Shaping a nanobody against an Aeropyrum subtilisin-like protease

The target was a subtilisin-like serine protease from Aeropyrum, or possibly one domain of it. The site comprised several strands and their adjoining loops.

Target sequence: MTAGIRLYRVYYSTYNDDVHSRIVEELRSRFGVEVRDHRSTVVREFRFVEVLLGEPGREAEIEEAVKSHGDSVFGVKVEWIDTTR

Starting nanobody: QVQLQESGGGLVQPGSSLRLSCAASGFTSDDYQDHWVRQAPGKGPEWVSIIDRKTGEINYATSVKGRFSISRDNPSKTLYLQMNSLRPEDSAVYYCARIDFGDTPPVTSPDDIAYRGQGTQVTVSS

Here is the predicted structure of the unmutated complex.
């Protein structure tokens, strides 16, 4: 891919679609940015969410927001992606 | 070149135990999560269990909690699912799957980092 990307990739697993929807809405409202939800066809419970917040250093804040949705959310990882460097 | 290969399925009676294995090859990262998923005839895939290679975090679907146990042998690169007290509703093709978080830009889809084996059949029948 040749286009520059500055965003967070947020990964987690949950079997609960309602919990997933609430996470996506919280990320949108809390950070005031576009959030893209991508669904795995290989592991249906695996969630891959892009948070289009173009500033680095917000990983812990995003991670906390996701984890706060309870024990049905697991395997949380947050990556800052910057392909412009 | 990467491969996941399940084995250990079979035809068993209710109340029996089975241990499934999943051999991983061709992967170069130790930053991954392994899953077991299953699919019964005419149904969509059902998540069963997860183990995170780095953190050791483990979780199970409610339907199998207390009966199934996931584990991993890191030297042999083998994932296991110990299935106890098997029931007819556990009958399915069982797949191992890996989410590989190794640094592999560009990633545009979860399926760019998700891999699945060909499956092993478990049939629980009286």
């Amino acid at each position: 891919m040749t286009a520059g990307i500055r965003l967070y990739r947020v990964y987690y697993s949950t079997y609960n679609d309602d919990v997933h929807s609430r996470i996506v809405e919280e990320l949108r409202s809390r950070f005031g940015v576009e959030v893209r939800d991508h669904r795995s066809t290989v592991v249906r419970e695996f969630r891959f969410v892009e948070v289009l917040l173009g500033e680095p250093g917000r990983e812990a804040e995003i991670e906390e927001a996701v984890k706060s949705h309870g024990d049905s959310v697991f395997g949380v990882k947050v990556e800052w992606i910057d392909t412009t460097r | 070149q990467v491969q996941l290969q399940e084995s250990g399925g079979g035809l068993v009676q209710p109340g029996s135990s089975l241990r499934l294995s999943c051999a991983a090859s061709g992967f170069t990262s130790d930053d991954y999560q392994d899953h077991w998923v299953r699919q019964a005839p005419g149904k969509g895939p059902e998540w069963v269990s997860i183990i995170d290679r780095k953190t050791g975090e483990i979780n199970y679907a409610t339907s199998v909690k207390g009966r199934f146990s996931i584990s991993r042998d890191n030297p042999s690169k083998t994932l296991y699912l110990q299935m106890n007290s098997l029931r007819p509703e556990d009958s399915a093709v069982y797949y191992c799957a890996r989410i590989d978080f190794g640094d592999t830009p560009p990633v545009t889809s979860p399926d760019d980092i998700a891999y699945r084996g060909q499956g092993t059949q478990v049939t629980v029948s009286s």

Residues were numbered sequentially along each chain, not by an antibody scheme. The target's strands presented Arg9, Tyr11, Phe46, Phe48 and Lys77, while its loops included Arg39 to Glu45 and Val73 to Val76. All structures and outcomes were computational predictions, with nothing measured in the laboratory. Each trial made swaps in the current lead, initially the starting nanobody.

1. The first trial paired Pro106Asp with Ile113Met in CDR3. Pro106 had no stable contact, whereas Ile113 rested against target Tyr11 and Phe46. Predicted affinity rose, and both swaps were kept. Met113 additionally reached target Phe48, and binder Asp52 gained a salt bridge to target Lys77. Asp106 remained unengaged, so methionine's reach was the likelier, though unproven, cause.

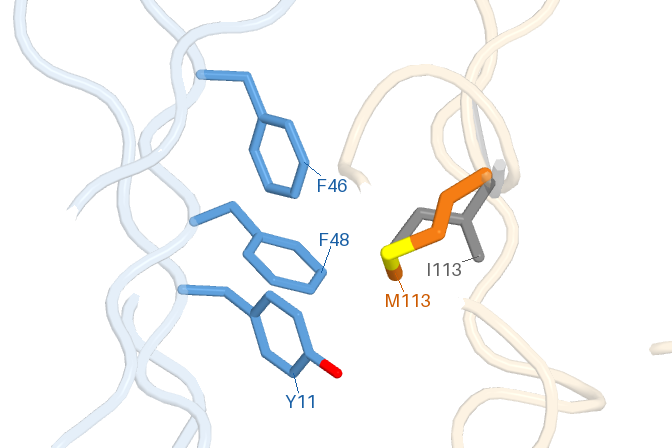
Ile113Met beside target Tyr11, Phe46 and Phe48, with the old side chain gray, the new one orange and target residues blue. These views use one predicted model apiece and draw its polar contacts as dashes; some don't hold up in repeat predictions, and the text doesn't count them.

2. Val107Ser and Asp111Asn came next. Val107 touched target Phe48 and made a backbone hydrogen bond to Arg9, while Asp111 hydrogen-bonded to target Ser40 and Thr41. Incorporating both reduced modelled affinity, and they were dropped. Asn111 retained its hydrogen bonds, but Ser107 only grazed Arg9, and the binder's Asp52 salt bridge disappeared. Losing either valine's contacts or aspartate's charge may have mattered.

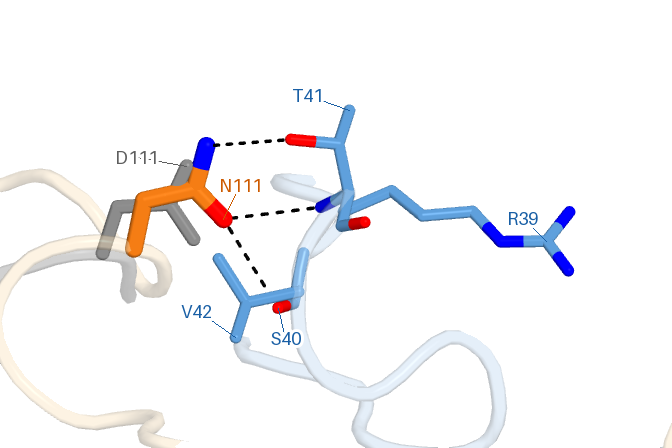
Asp111Asn beside target Arg39, Ser40, Thr41 and Val42.

3. Asn59Gly altered a CDR2 residue lying against target Phe74, and Thr108Ser a CDR3 residue skimming target Phe48. Their predicted effect was to strengthen binding, and both entered the current lead. Gly59 scarcely met Phe74, and Ser108 only brushed target Arg9 and Phe48, so the contacts did not explain the gain.

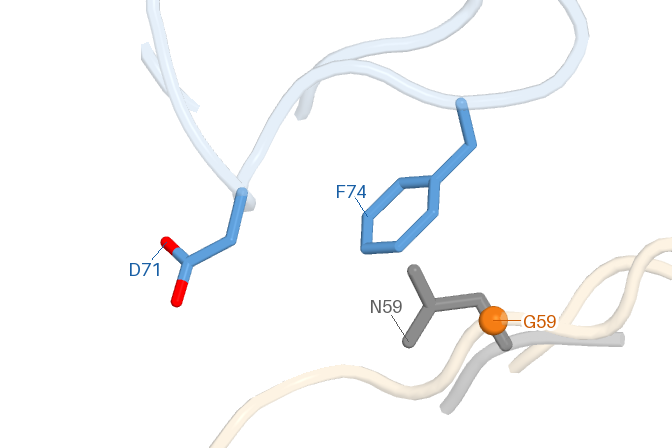
Asn59Gly near target Asp71 and Phe74.

4. Val107Tyr and Pro110Phe added aromatic rings to CDR3. Val107's backbone bonded to target Arg9, and Pro110 nestled among target His38, Arg39, Ser40, Phe46 and Phe48. Computed affinity fell below that of the current lead, which was retained. Tyr107 exchanged Arg9 for target Ile5, Phe110 lost Phe46, and binder Met113 lost both phenylalanines. The added bulk probably disturbed the loop's seating.

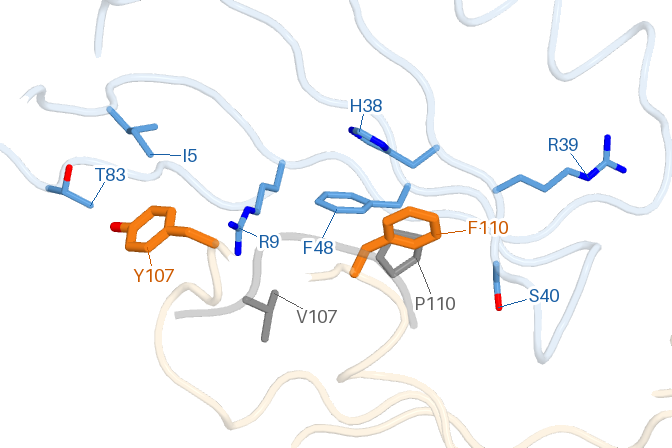
Pro110Phe and Val107Tyr with target residues including Ile5, Arg9, His38 and Phe48.

5. Gln33Asp in CDR1 accompanied Ile99Trp in CDR3. Gln33 hydrogen-bonded to the target's Gly75 backbone and touched Lys77, while Ile99 contacted target Val43 and Phe46. Incorporating the pair sharply reduced predicted affinity, and it was discarded. Asp33 lost the hydrogen bond. Trp99 met target Tyr11, Phe46 and Arg47, but binder Phe101 and Pro110 lost Phe46, suggesting crowding as a second possible cost.

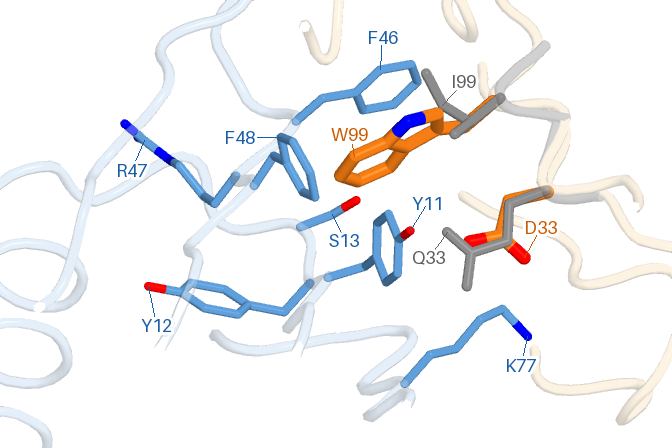
Ile99Trp and Gln33Asp with target residues including Tyr11, Phe46, Arg47 and Lys77.

6. Ala97Ser and Phe101Leu both lay in CDR3, where Ala97 grazed target Val43 and Phe101 engaged target Tyr11, Phe46 and Lys77. Their modelled effect was to weaken binding greatly, and neither was kept. Ser97 remained marginal, while Leu101 missed Phe46. New contacts with target Val42 and Val43 elsewhere apparently could not replace the aromatic ring, although serine may also have contributed.

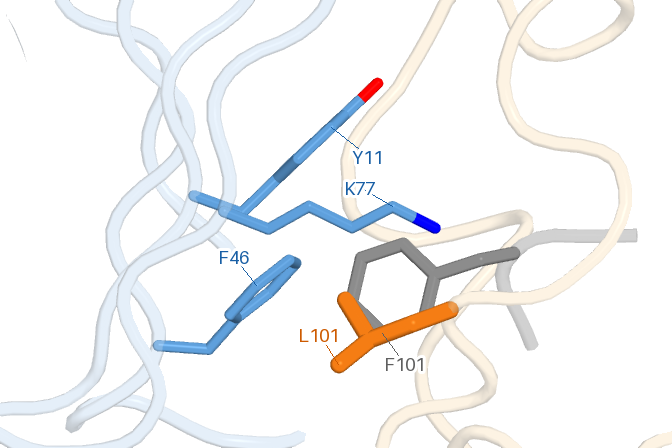
Phe101Leu beside target Tyr11, Phe46 and Lys77.

7. Tyr115Phe removed a hydroxyl from a CDR3 residue that only brushed target Val42. Predicted affinity was essentially unchanged, and the current lead stood. Phe115 was equally peripheral, suggesting that the hydroxyl contributed little.

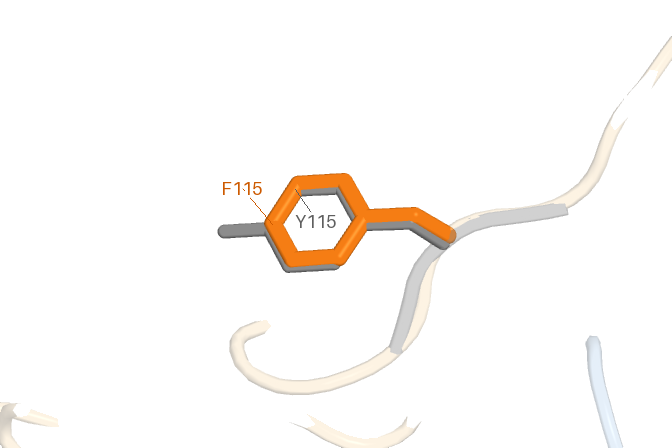
Tyr115Phe, with no target residue close enough to draw.

8. Gly59Asn and Met113Ile restored two starting residues. Gly59 had hardly reached target Phe74, whereas Met113 spanned target Tyr11, Phe46 and Phe48. Incorporating the reversions markedly reduced computed affinity, and they were dropped. Asn59 regained Phe74, but Ile113 held only Phe46, and the binder's Asp52 salt bridge was lost. This was consistent with a need for methionine's reach, without isolating it.

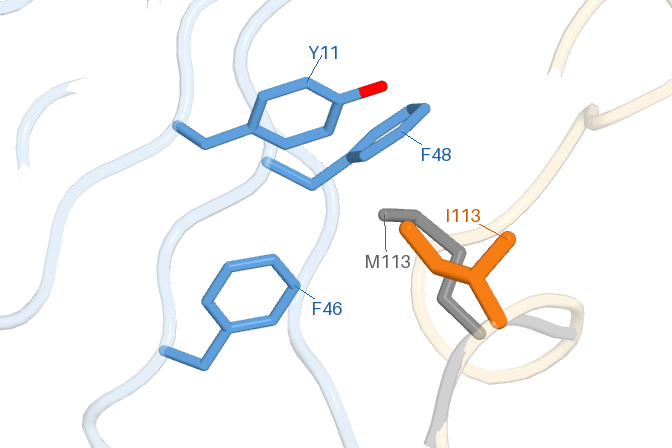
Met113Ile beside target Tyr11, Phe46 and Phe48.

9. Ile99His and Ser109Arg changed CDR3, where Ile99 contacted target Val43 and Phe46 and Ser109 skimmed target Phe48. Their predicted effect was much weaker binding, and neither was retained. The nanobody shifted, His99 kept only Phe46, Arg109 found no stable partner, and binder Phe101 lost Phe46. A polar ring in a nonpolar patch, or arginine's size and charge, may have caused the movement.

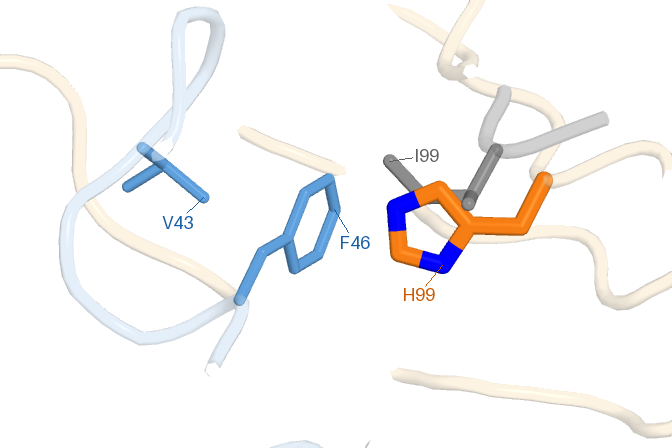
Ile99His beside target Val43 and Phe46.

10. Met113Ala alone shortened the side chain spanning target Tyr11, Phe46 and Phe48. Relative to the current lead, modelled affinity fell steeply, so methionine stayed. Ala113 made no lasting contact, and the binder's Asp52 salt bridge vanished. This single swap showed that position 113 mattered, probably because methionine covered the aromatic cluster.

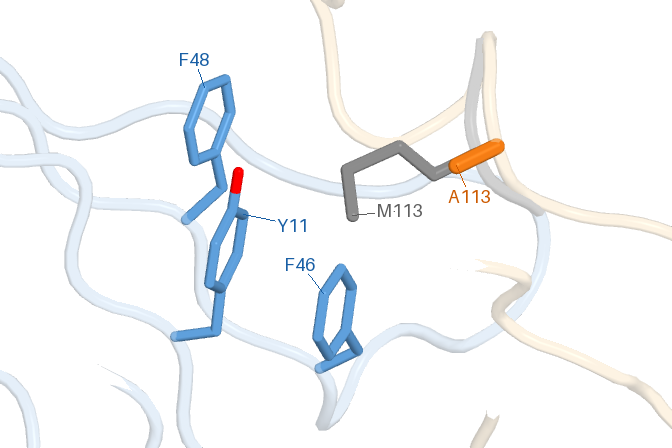
Met113Ala beside target Tyr11, Phe46 and Phe48.

11. Gln33Asp returned alongside Val107Gly. The original residues hydrogen-bonded to target Gly75 and Arg9, respectively. Incorporating these swaps greatly reduced predicted affinity, and both were discarded. Both bonds gave way to glancing contacts, and binder Met113 lost target Phe48, although binder Pro105 gained a backbone bond to Arg9. Aspartate may have been too short, or glycine too flexible.

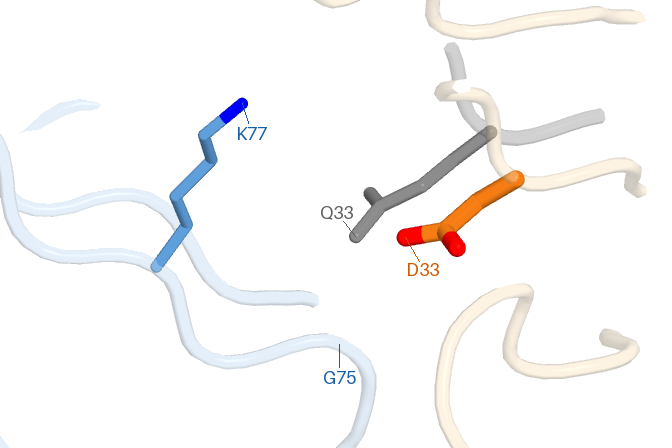
Gln33Asp beside target Gly75 and Lys77.

12. Asp111Glu lengthened the residue bonded to target Ser40 and Thr41, while Met113Glu charged the one covering the target's aromatic cluster. Their computed effect was to weaken binding, leaving the current lead unchanged. Glu111 only grazed target Phe48, and Glu113 had no stable contact. Extra length plausibly spoiled the hydrogen-bond geometry, and a carboxylate likely suited the aromatic surface poorly.

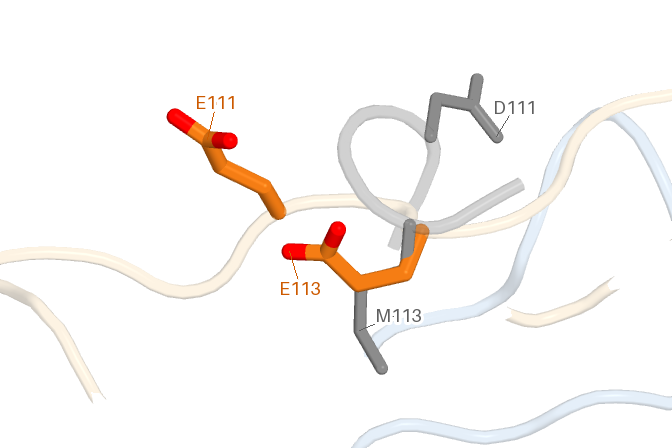
Asp111Glu and Met113Glu, with the old binder overlaid on the new pose and no target residue close enough to draw.

13. Phe101Gly removed the ring lying against target Tyr11, Phe46 and Lys77. Predicted affinity dropped far below that of the current lead, so phenylalanine stayed. Gly101 had no lasting contact, the pose shifted, and binder Trp47 and Asp52 lost target Phe74 and Lys77, respectively. The ring therefore appeared to help position the whole nanobody.

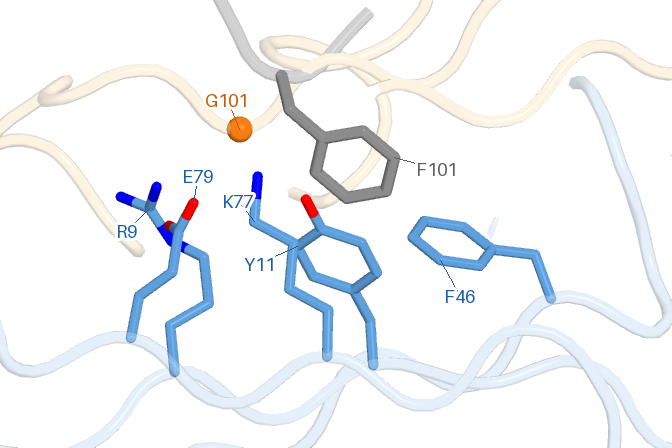
Phe101Gly among target Arg9, Tyr11, Phe46, Lys77 and Glu79.

14. Pro105Ser replaced a CDR3 proline that lightly touched target Arg9, Glu79 and Ile81. Incorporating it boosted modelled affinity, and it joined the current lead. Ser105 made no stable contact, but binder Thr104 and Val107 settled against target Glu79 and Arg9, respectively, while binder Ile99 lost target Val43. Releasing proline's backbone constraint may have let its neighbours fit better.

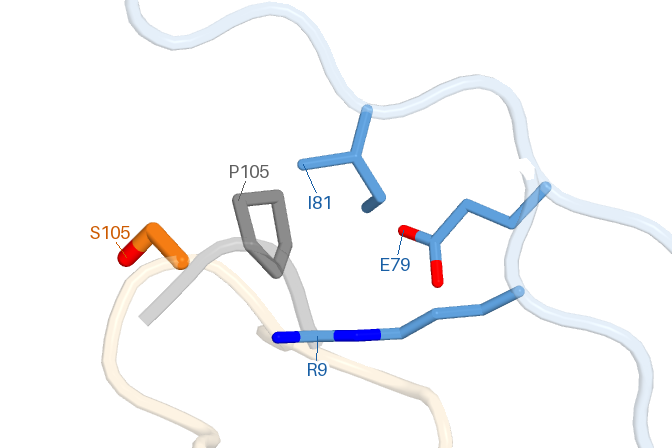
Pro105Ser near target Arg9, Glu79 and Ile81.

15. Ile50Thr placed a smaller, more polar residue where CDR2 leaned on target Phe74. Its predicted effect was to weaken binding greatly, and it was dropped. Thr50 had no stable contact and nothing else changed, pointing to lost hydrophobic packing.

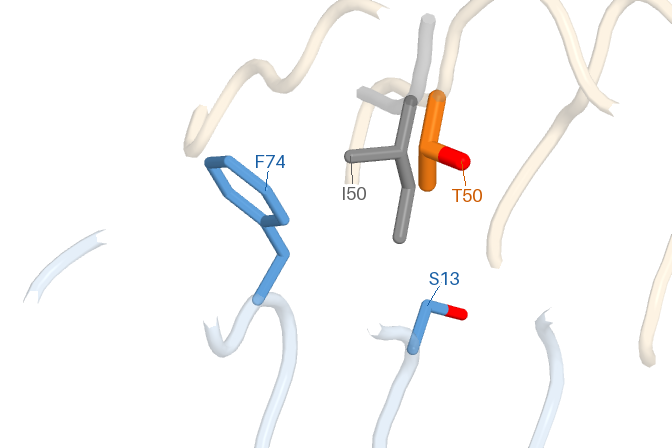
Ile50Thr near target Ser13 and Phe74.

16. His35Met in CDR1 was combined with Met113Leu. His35 touched target Val43, and Met113 covered target Tyr11, Phe46 and Phe48. Computed affinity fell far below that of the current lead, and neither swap was kept. Met35 retained Val43, but Leu113 missed Phe48, and binder Thr62 lost target Tyr15, despite some gains elsewhere. Leucine's shorter, branched shape was a plausible cause, though losing histidine could also have mattered.

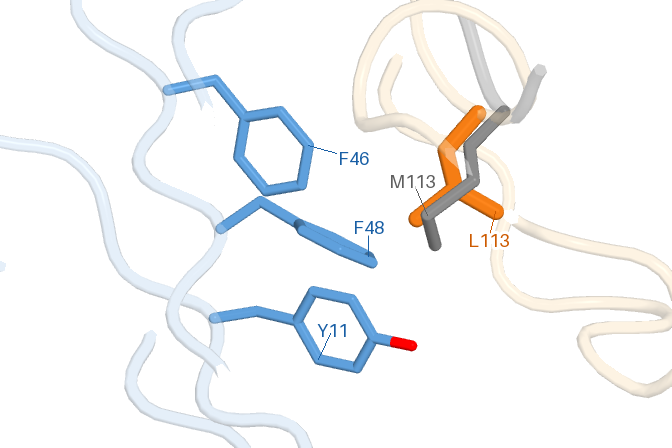
Met113Leu beside target Tyr11, Phe46 and Phe48.

The best design emerged from trial 14 and carried Asn59Gly, Pro105Ser, Pro106Asp, Thr108Ser and Ile113Met. It was predicted to bind far better than the starting nanobody, through a confidently modelled interface.

Final sequence: QVQLQESGGGLVQPGSSLRLSCAASGFTSDDYQDHWVRQAPGKGPEWVSIIDRKTGEIGYATSVKGRFSISRDNPSKTLYLQMNSLRPEDSAVYYCARIDFGDTSDVSSPDDMAYRGQGTQVTVSS

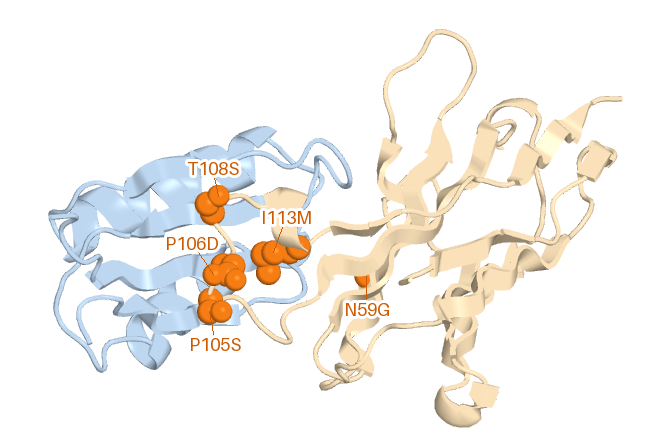
The final complex, with the target pale blue, the binder pale orange and side chains differing from the start as orange spheres.

Overall, the predictions favoured thorough hydrophobic coverage of the target's aromatic residues. Single swaps supported three binder positions most clearly: an aromatic ring at 101 against target Tyr11, Phe46 and Lys77, a long, flexible methionine at 113 reaching target Phe48, and a nonpolar isoleucine at 50 against target Phe74. Serine was also preferred to proline at binder position 105.

Paired swaps suggested, less securely, keeping the binder's compact nonpolar Ile99, Val107 and Pro110, along with Gln33 for hydrogen bonding to target Gly75 and Asp111 for target Ser40 and Thr41. The predictions disfavoured trimming the hydrophobic anchors, and also went against designs that crowded CDR3 with larger rings or placed charge against the target's aromatic cluster.